An arginine, long and positively charged, projects from a helix of the target, a nucleotidyltransferase from unclassified Elusimicrobiota. Around it lies a mostly helical surface of mixed charged and nonpolar side chains, and the binder facing this surface is a nanobody. Every structure and every change in binding described here comes from computation, and none has been checked by experiment.

Target sequence: MDRLKIRLEESKKACKTFLDALNVKDPTTLERDGTIQRFEYTFETVWKTVQLYLTEVESLPANSPKGVFRALGESGILSASETIQALAMADDRNRTVHTYIEAVAAQIYSQLKEYSVLLSEIIRRISKKSSKV

Starting nanobody: QVQLQESGGGLVQAGGSLRLSCAASGTTLKFKRVGWYRQAPGKEREFVAAISYFGGTDYADSVKGRFTISRDNAKNTVYLQMNSLKPEDTAVYYCAVLDLLSDGPGDVLYWGQGTQVTVSS

In silico complex, binder last:
């Protein structure tokens, strides 16, 4: 429980920095690339926190980003539409290795506001459920 | 500048219905968690309902089954449908934009000005 508490706090901090980066209007290419990098970090932090939550609170092992999001969907923490979006988010996380291509970077960036909201909601919901232990 | 404009309040008899609206300017509500709070005279402001980006809803126990929160992103507006109204529902109702990472009245980012709802017996 202390380990999960620490990971939840790390995830909240990551989500906050990602949300702050998305408040920059008309970002430069450098600001956009930095925001994509914050997406990458936040995504990794959150899905590993969810993995720990599933293991410790739900006793549901999951070994991949898509695995943890499907498990959240099956547990009712994510709706069906939220699960579909989380799986699409995982695909875009994998595509960030191609953001040296302008069209790919622009397409991924256009989704980041939605992904920031989804990652934040996931952390809020599992944090709330963890405090009921 | 972010502004939240509530409307639809008024006087209604017990058992009646009202629909409150909250229209936003200076920001889009699409990606926001939006809620309603209420404050009766001499009491603290209390949570009523919230709706998240993907349509997930939360309700206070005292209103569950009677109130329905919804959103229309095209109109940048959130609604509270209030059915089976009781005199204890009398309060000023406030629209609020909520912090995405926490759930308390201290975590409200923006408040509306409020609209009075009065339920007579």
């Amino acid at each position: 429980m202390d380990r999960l508490k620490i990971r939840l706090e790390e995830s909240k901090k990551a989500c906050k920095t990602f949300l702050d980066a998305l408040n920059v209007k008309d970002p430069t290419t450098l600001e956009r690339d930095g925001t994509i990098q914050r997406f990458e970090y936040t995504f990794e932090t959150v899905w590993k926190t969810v993995q720990l939550y599933l293991t410790e609170v739900e006793s549901l092992p999951a070994n991949s980003p898509k695995g943890v999001f499907r498990a959240l969907g099956e547990s009712g923490i994510l709706s069906a539409s939220e699960t579909i979006q989380a799986l699409a988010m995982a695909d875009d996380r994998n595509r960030t290795v191609h953001t040296y291509i302008e069209a790919v970077a622009a397409q991924i960036y256009s989704q980041l506001k939605e992904y920031s909201v989804l990652l934040s909601e996931i952390i809020r919901r599992i944090s709330k459920k963890s405090s009921k232990v | 500048q972010v502004q939240l404009q509530e409307s639809g309040g008024g006087l209604v008899q017990a058992g009646g219905s009202l629909r409150l609206s909250c229209a936003a300017s200076g920001t889009t509500l699409k990606f926001k968690r939006v809620g309603w709070y209420r404050q009766a005279p001499g009491k603290e402001r209390e949570f009523v309902a919230a709706i998240s980006y993907f349509g997930g809803t939360d309700y206070a126990d005292s209103v569950k089954g009677r109130f329905t929160i919804s959103r229309d992103n095209a109109k940048n507006t959130v609604y509270l449908q209030m059915n089976s109204l009781k005199p204890e529902d009398t309060a000023v109702y406030y629209c609020a934009v909520l912090d995405l990472l926490s759930d308390g009245p201290g975590d409200v980012l923006y408040w509306g000005q409020g609209t009075q709802v009065t339920v007579s017996s």

Numbering is sequential along each chain and follows no antibody scheme. At the start, the nanobody's CDR1 loop approaches target Lys113 and Arg124, CDR2 covers Glu114 and its surroundings, and CDR3 reaches from Cys15 to Arg124. Each round mutates the template, meaning the best design so far, and is judged against it.

## Round 1: Positions 54 and 100

With F54V/L100I, the modelled interface deteriorates sharply. In the template, Phe54 of CDR2 rests against target Glu82, Gln85 and Leu118, while Leu100 of CDR3 touches Leu19, Val117 and Ser120. Valine shortens the first side chain, and isoleucine moves the second one's branch toward the backbone. Either could spoil the fit, but the variant has no reliable pose to inspect.

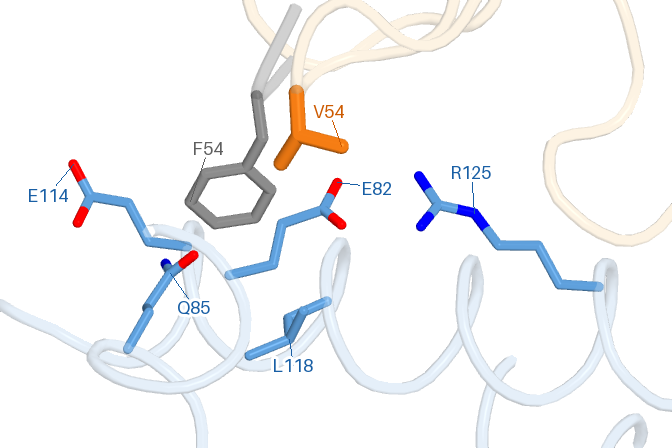
F54V near target Glu82, Gln85 and Leu118, with the old side chain gray, the new one orange and target residues blue. Throughout, dashed lines are the polar contacts of just the one model drawn; the text goes by what most predictions agree on, which may be fewer bonds.

## Round 2: Positions 31 and 108

F31Y/V108G also makes the modelled interface much worse. Phe31 in CDR1 lies against target Lys113, Glu114 and Val117, and tyrosine adds a hydroxyl to its ring. Val108 in CDR3 has no steady target contact, although glycine could loosen the loop. No dependable pose emerges, and the two effects cannot be separated.

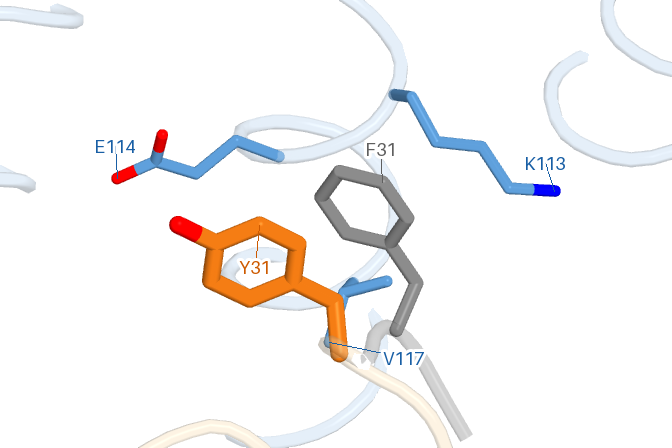
F31Y, laid onto the template's pose, beside target Lys113, Glu114 and Val117.

## Round 3: Positions 31 and 33

F31L/R33F brings a large deterioration in the modelled interface. Leucine removes the ring that meets target Lys113, Glu114 and Val117. Arg33, also in CDR1, lies against target Arg124 despite their shared positive charge. Phenylalanine would remove that repulsion, but any relief is outweighed, and the binder's placement becomes uncertain.

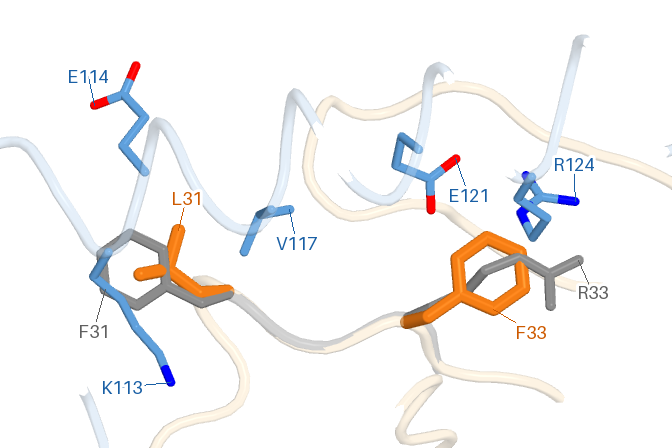
F31L/R33F, laid onto the template's pose, near target Lys113, Val117 and Arg124.

## Round 4: Positions 53 and 101

Under Y53R/L101I, the modelled interface deteriorates severely. Tyr53 in CDR2 hydrogen-bonds to target Glu114 and presses against both it and Val117. Leu101 in CDR3 meets Cys15 and Ser120. Arginine could in principle pair with the glutamate, but no convincing pose results. The lost ring or the reshaped side chain at 101 may be responsible.

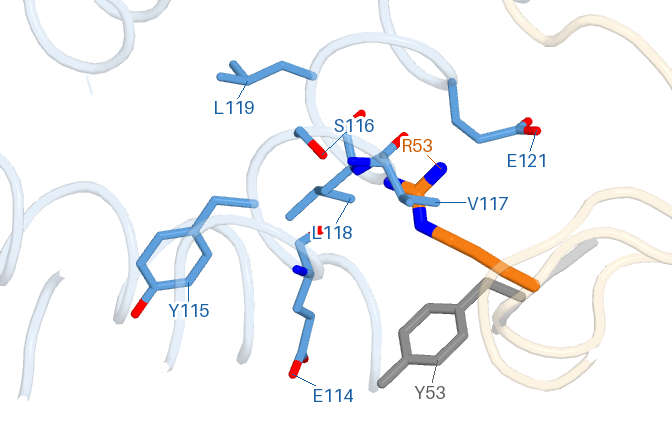
Y53R, laid onto the template's pose, near target Glu114, Val117 and Leu118.

## Round 5: Position 33

R33D alone degrades the modelled interface greatly. On charge alone, aspartate should suit target Arg124 better than arginine does, yet the variant finds no settled position. The long side chain of Arg33 may provide packing, or support for neighboring loops, that a short acid cannot.

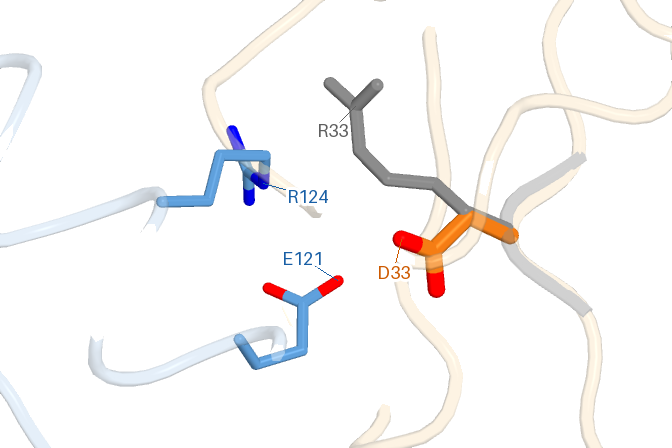
R33D, laid onto the template's pose, facing target Glu121 and Arg124.

## Round 6: Positions 31 and 53

Combining F31Y/Y53R leaves the modelled interface far poorer, without a trustworthy pose. Both original rings touch target Glu114 and Val117, so this pair alters the same patch from CDR1 and CDR2. Y53R is shared with round 4, which casts suspicion on it without isolating it.

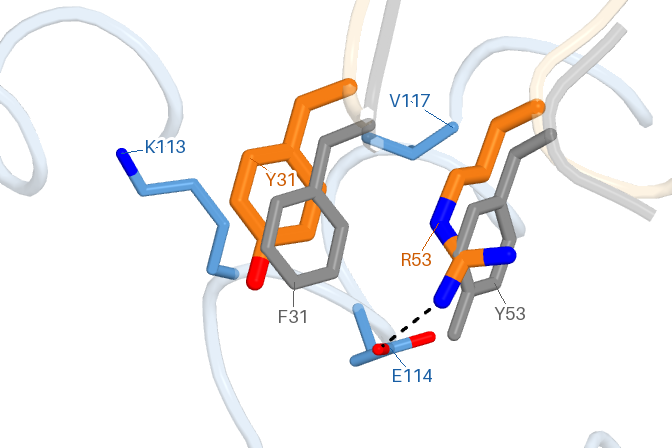
F31Y/Y53R beside target Lys113, Glu114 and Val117.

## Round 7: Positions 54 and 103

The variant F54W/D103T weakens the modelled interface, though less drastically than the preceding ones. Tryptophan puts a larger ring where Phe54 meets target Glu82, Gln85 and Leu118. Threonine removes the charge with which Asp103 in CDR3 forms a salt bridge to Arg124. Crowding and lost attraction are both plausible, but the pose is too uncertain to tell.

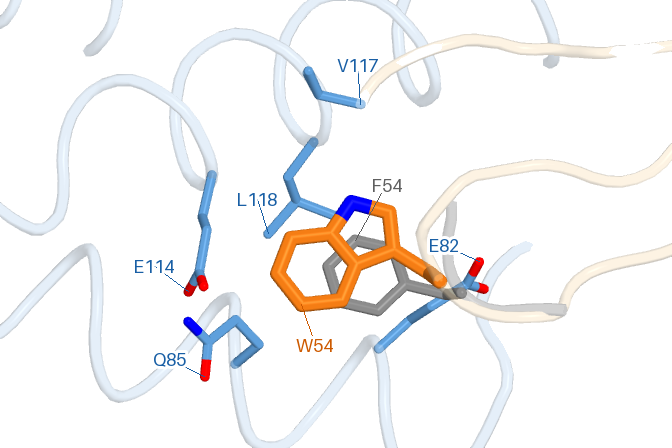
F54W near target Glu82, Gln85 and Leu118.

## Round 8: Positions 53 and 101

For Y53F/L101Y, the modelled interface deteriorates steeply. Phenylalanine keeps the ring of Tyr53 but lacks the hydroxyl for hydrogen bonding to target Glu114. Tyrosine at 101 brings extra bulk to the spot beside Cys15 and Ser120. Either change might explain the absence of a reliable pose.

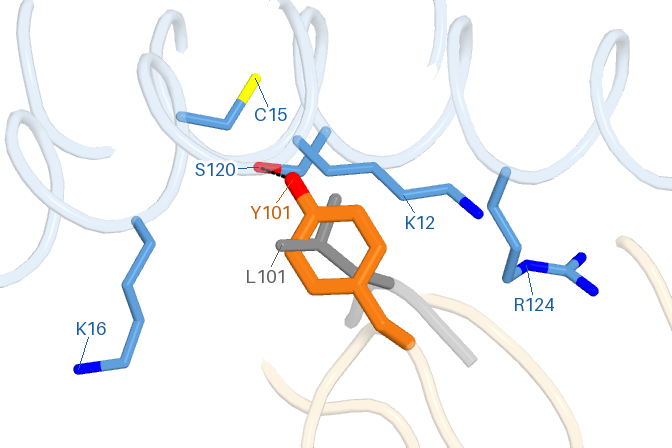
L101Y near target Lys12, Cys15, Lys16 and Ser120.

## Round 9: Position 53

Y53I by itself causes a major decline in the modelled interface, and the binder is no longer placed with confidence. Isoleucine offers neither a flat ring to cover target Glu114 and Val117 nor a hydroxyl to bond with the glutamate. This single mutation suggests that hydrophobicity is not enough at position 53.

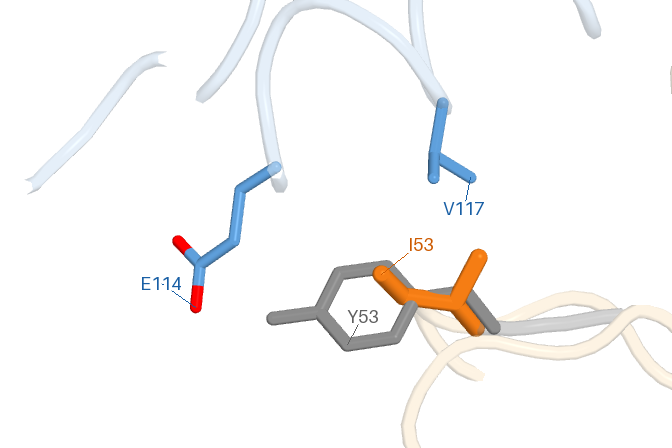
Y53I beside target Glu114 and Val117.

## Round 10: Positions 56 and 102

With G56Y/S102R, the modelled interface improves. Gly56 in CDR2 had no steady contact, whereas tyrosine lies against target Arg125, whose long side chain suits an aromatic partner. Ser102 in CDR3 only grazed Arg124, whereas arginine reaches a salt bridge with Glu9, though it also nears the like-charged Lys12. Binder Phe54 loses contact with Gln85.

Both mutations extend the interface from underused positions, and either may supply the gain. The pair enters the template.

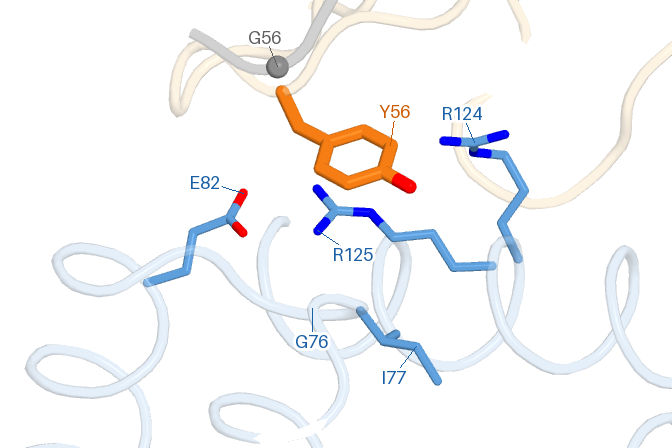
G56Y near target Glu82, Arg124 and Arg125.

## Round 11: Positions 53 and 103

Y53G/D103H sets the modelled interface back a long way. Glycine strips away the side chain that engages target Glu114 and Val117. Histidine cannot supply the negative charge that Asp103 presents as it lies against Arg124. With polar anchors removed from two loops, the lack of a credible pose is understandable.

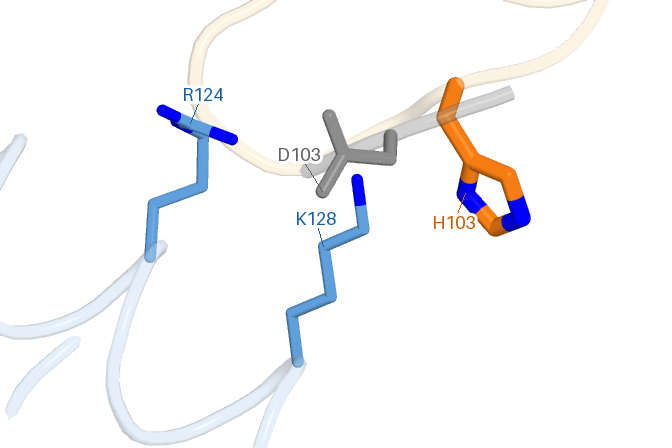
D103H, laid onto the template's pose, near target Arg124 and Lys128.

## Round 12: Positions 53 and 56

After Y53R/Y56G, the modelled interface deteriorates heavily and no clear pose remains. Returning to glycine removes the ring that meets target Arg125, while arginine again displaces the tyrosine bonded to Glu114. Since earlier templates held their pose with Gly56, position 53 is the likelier cause.

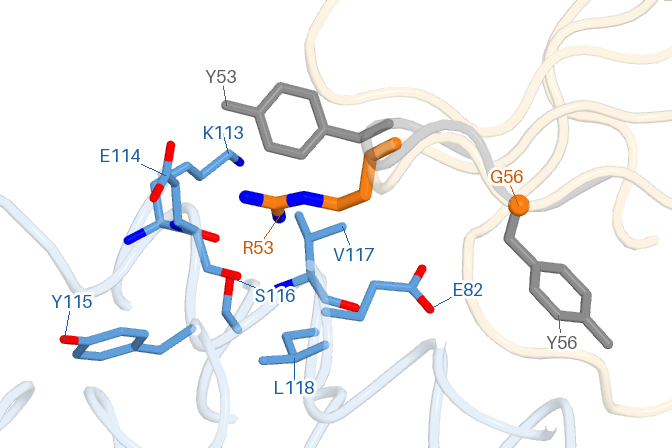
Y53R/Y56G, laid onto the template's pose, near target Glu82, Glu114 and Val117.

## Round 13: Positions 31 and 109

F31Y/L109E improves the modelled interface. Tyr31 keeps the ring's contacts with target Lys113 and Val117 but no longer touches Glu114. Position 109 in CDR3 has no steady target contact as either leucine or glutamate, so the contacts do not explain the gain.

Both mutations are carried forward. Tyrosine is evidently acceptable at 31 in this setting, so the declines in rounds 2 and 6 may reflect its partner mutations or the earlier template.

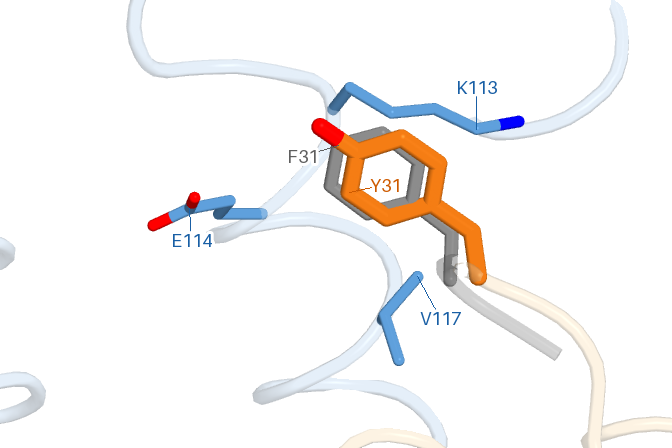
F31Y beside target Lys113, Glu114 and Val117.

## Round 14: Positions 101 and 102

Introducing L101R/R102K makes the modelled interface deteriorate markedly, leaving the pose unresolved. Leu101 now nestles among target Lys12, Cys15, Lys16 and Ser120, where arginine would bring positive charge close to the lysines. Lysine at 102 keeps the charge of Arg102 but may pair less well with Glu9. Repulsion at 101 is a reasonable, unproven explanation.

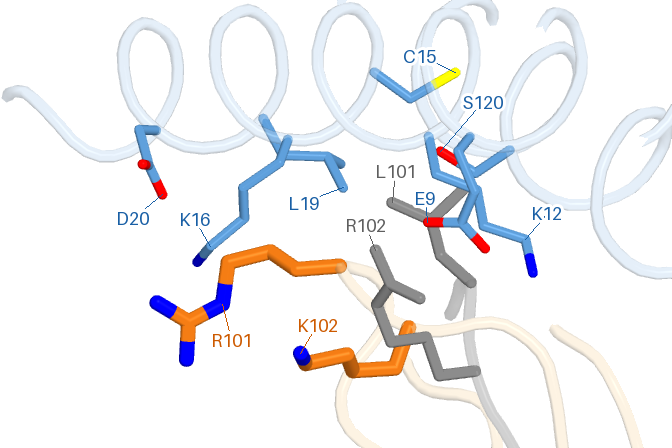
L101R/R102K, laid onto the template's pose, near target Glu9, Lys12, Cys15 and Lys16.

## Round 15: Position 54

The single mutation F54M yields a better modelled interface. In the template, Phe54 touches target Glu82, Val117 and Leu118, whereas methionine settles against Ser81, Glu82 and Gln85. The gain comes even though binder Asp58 loses a salt bridge to Lys128.

A flexible, unbranched side chain may follow this helix better than a rigid ring. That reading fits the declines with short valine and bulky tryptophan, although neither was tested alone. Met54 joins the template.

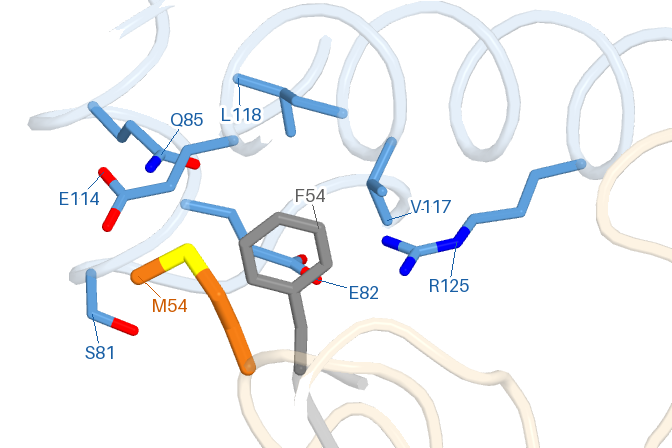
F54M near target Ser81, Glu82, Gln85, Val117 and Leu118.

## Round 16: Positions 58 and 99

With D58E/D99N, the modelled interface suffers a large deterioration. Asp58 in CDR2 forms a salt bridge with target Arg124, and glutamate preserves its charge but lengthens its reach. Asp99 in CDR3 only brushes the same arginine, and asparagine neutralizes it. No reliable pose is found, perhaps because both the spacing and the charge around Arg124 matter.

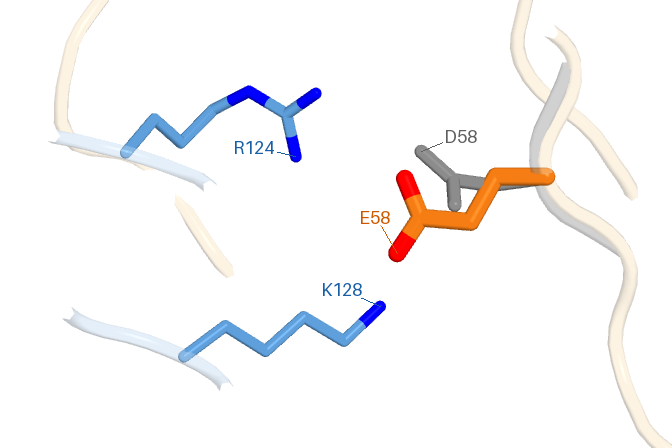
D58E, laid onto the template's pose, near target Arg124 and Lys128.

## The resulting design

The best design is that of round 15, carrying F31Y/F54M/G56Y/S102R/L109E. Its interface is modelled with confidence and is greatly improved over the start.

Final nanobody: QVQLQESGGGLVQAGGSLRLSCAASGTTLKYKRVGWYRQAPGKEREFVAAISYMGYTDYADSVKGRFTISRDNAKNTVYLQMNSLKPEDTAVYYCAVLDLLRDGPGDVEYWGQGTQVTVSS

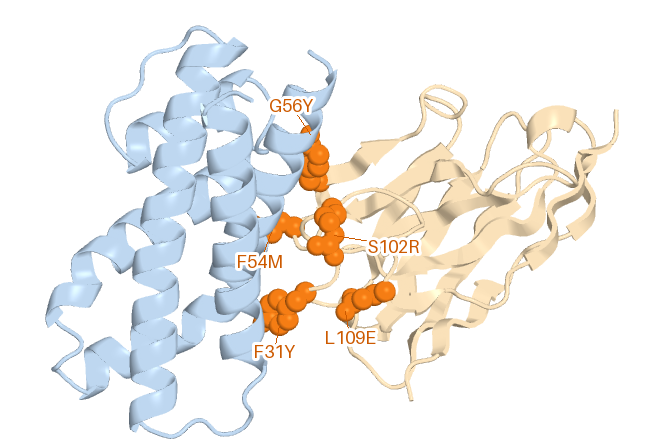
The final complex, with the target pale blue, the binder pale orange and the side chains that differ from the start as orange spheres.

## What this target favors

The predictions favor tyrosine at binder position 53, covering target Val117 and hydrogen-bonding to Glu114, and aspartates at 58 and 103 to pair with Arg124. Arg33 is best kept beside that arginine despite the like charge. Leu100 supplies nonpolar packing against target Leu19 and Val117, and Leu101 against Cys15 and the nearby lysines.

Flexible methionine is preferred at 54, along target Ser81, Glu82 and Gln85. Aromatic rings suit position 31, against Lys113, and position 56, against Arg125, though both tyrosines arrived with other mutations. The roles of Arg102 and Glu109 are less certain, since neither is among the final model's main contacts.

The predictions disfavor replacing Tyr53 or putting aspartate at 33. Paired mutations also caution against removing negative charge near target Arg124, reshaping the two leucines, or placing positive charge at 101.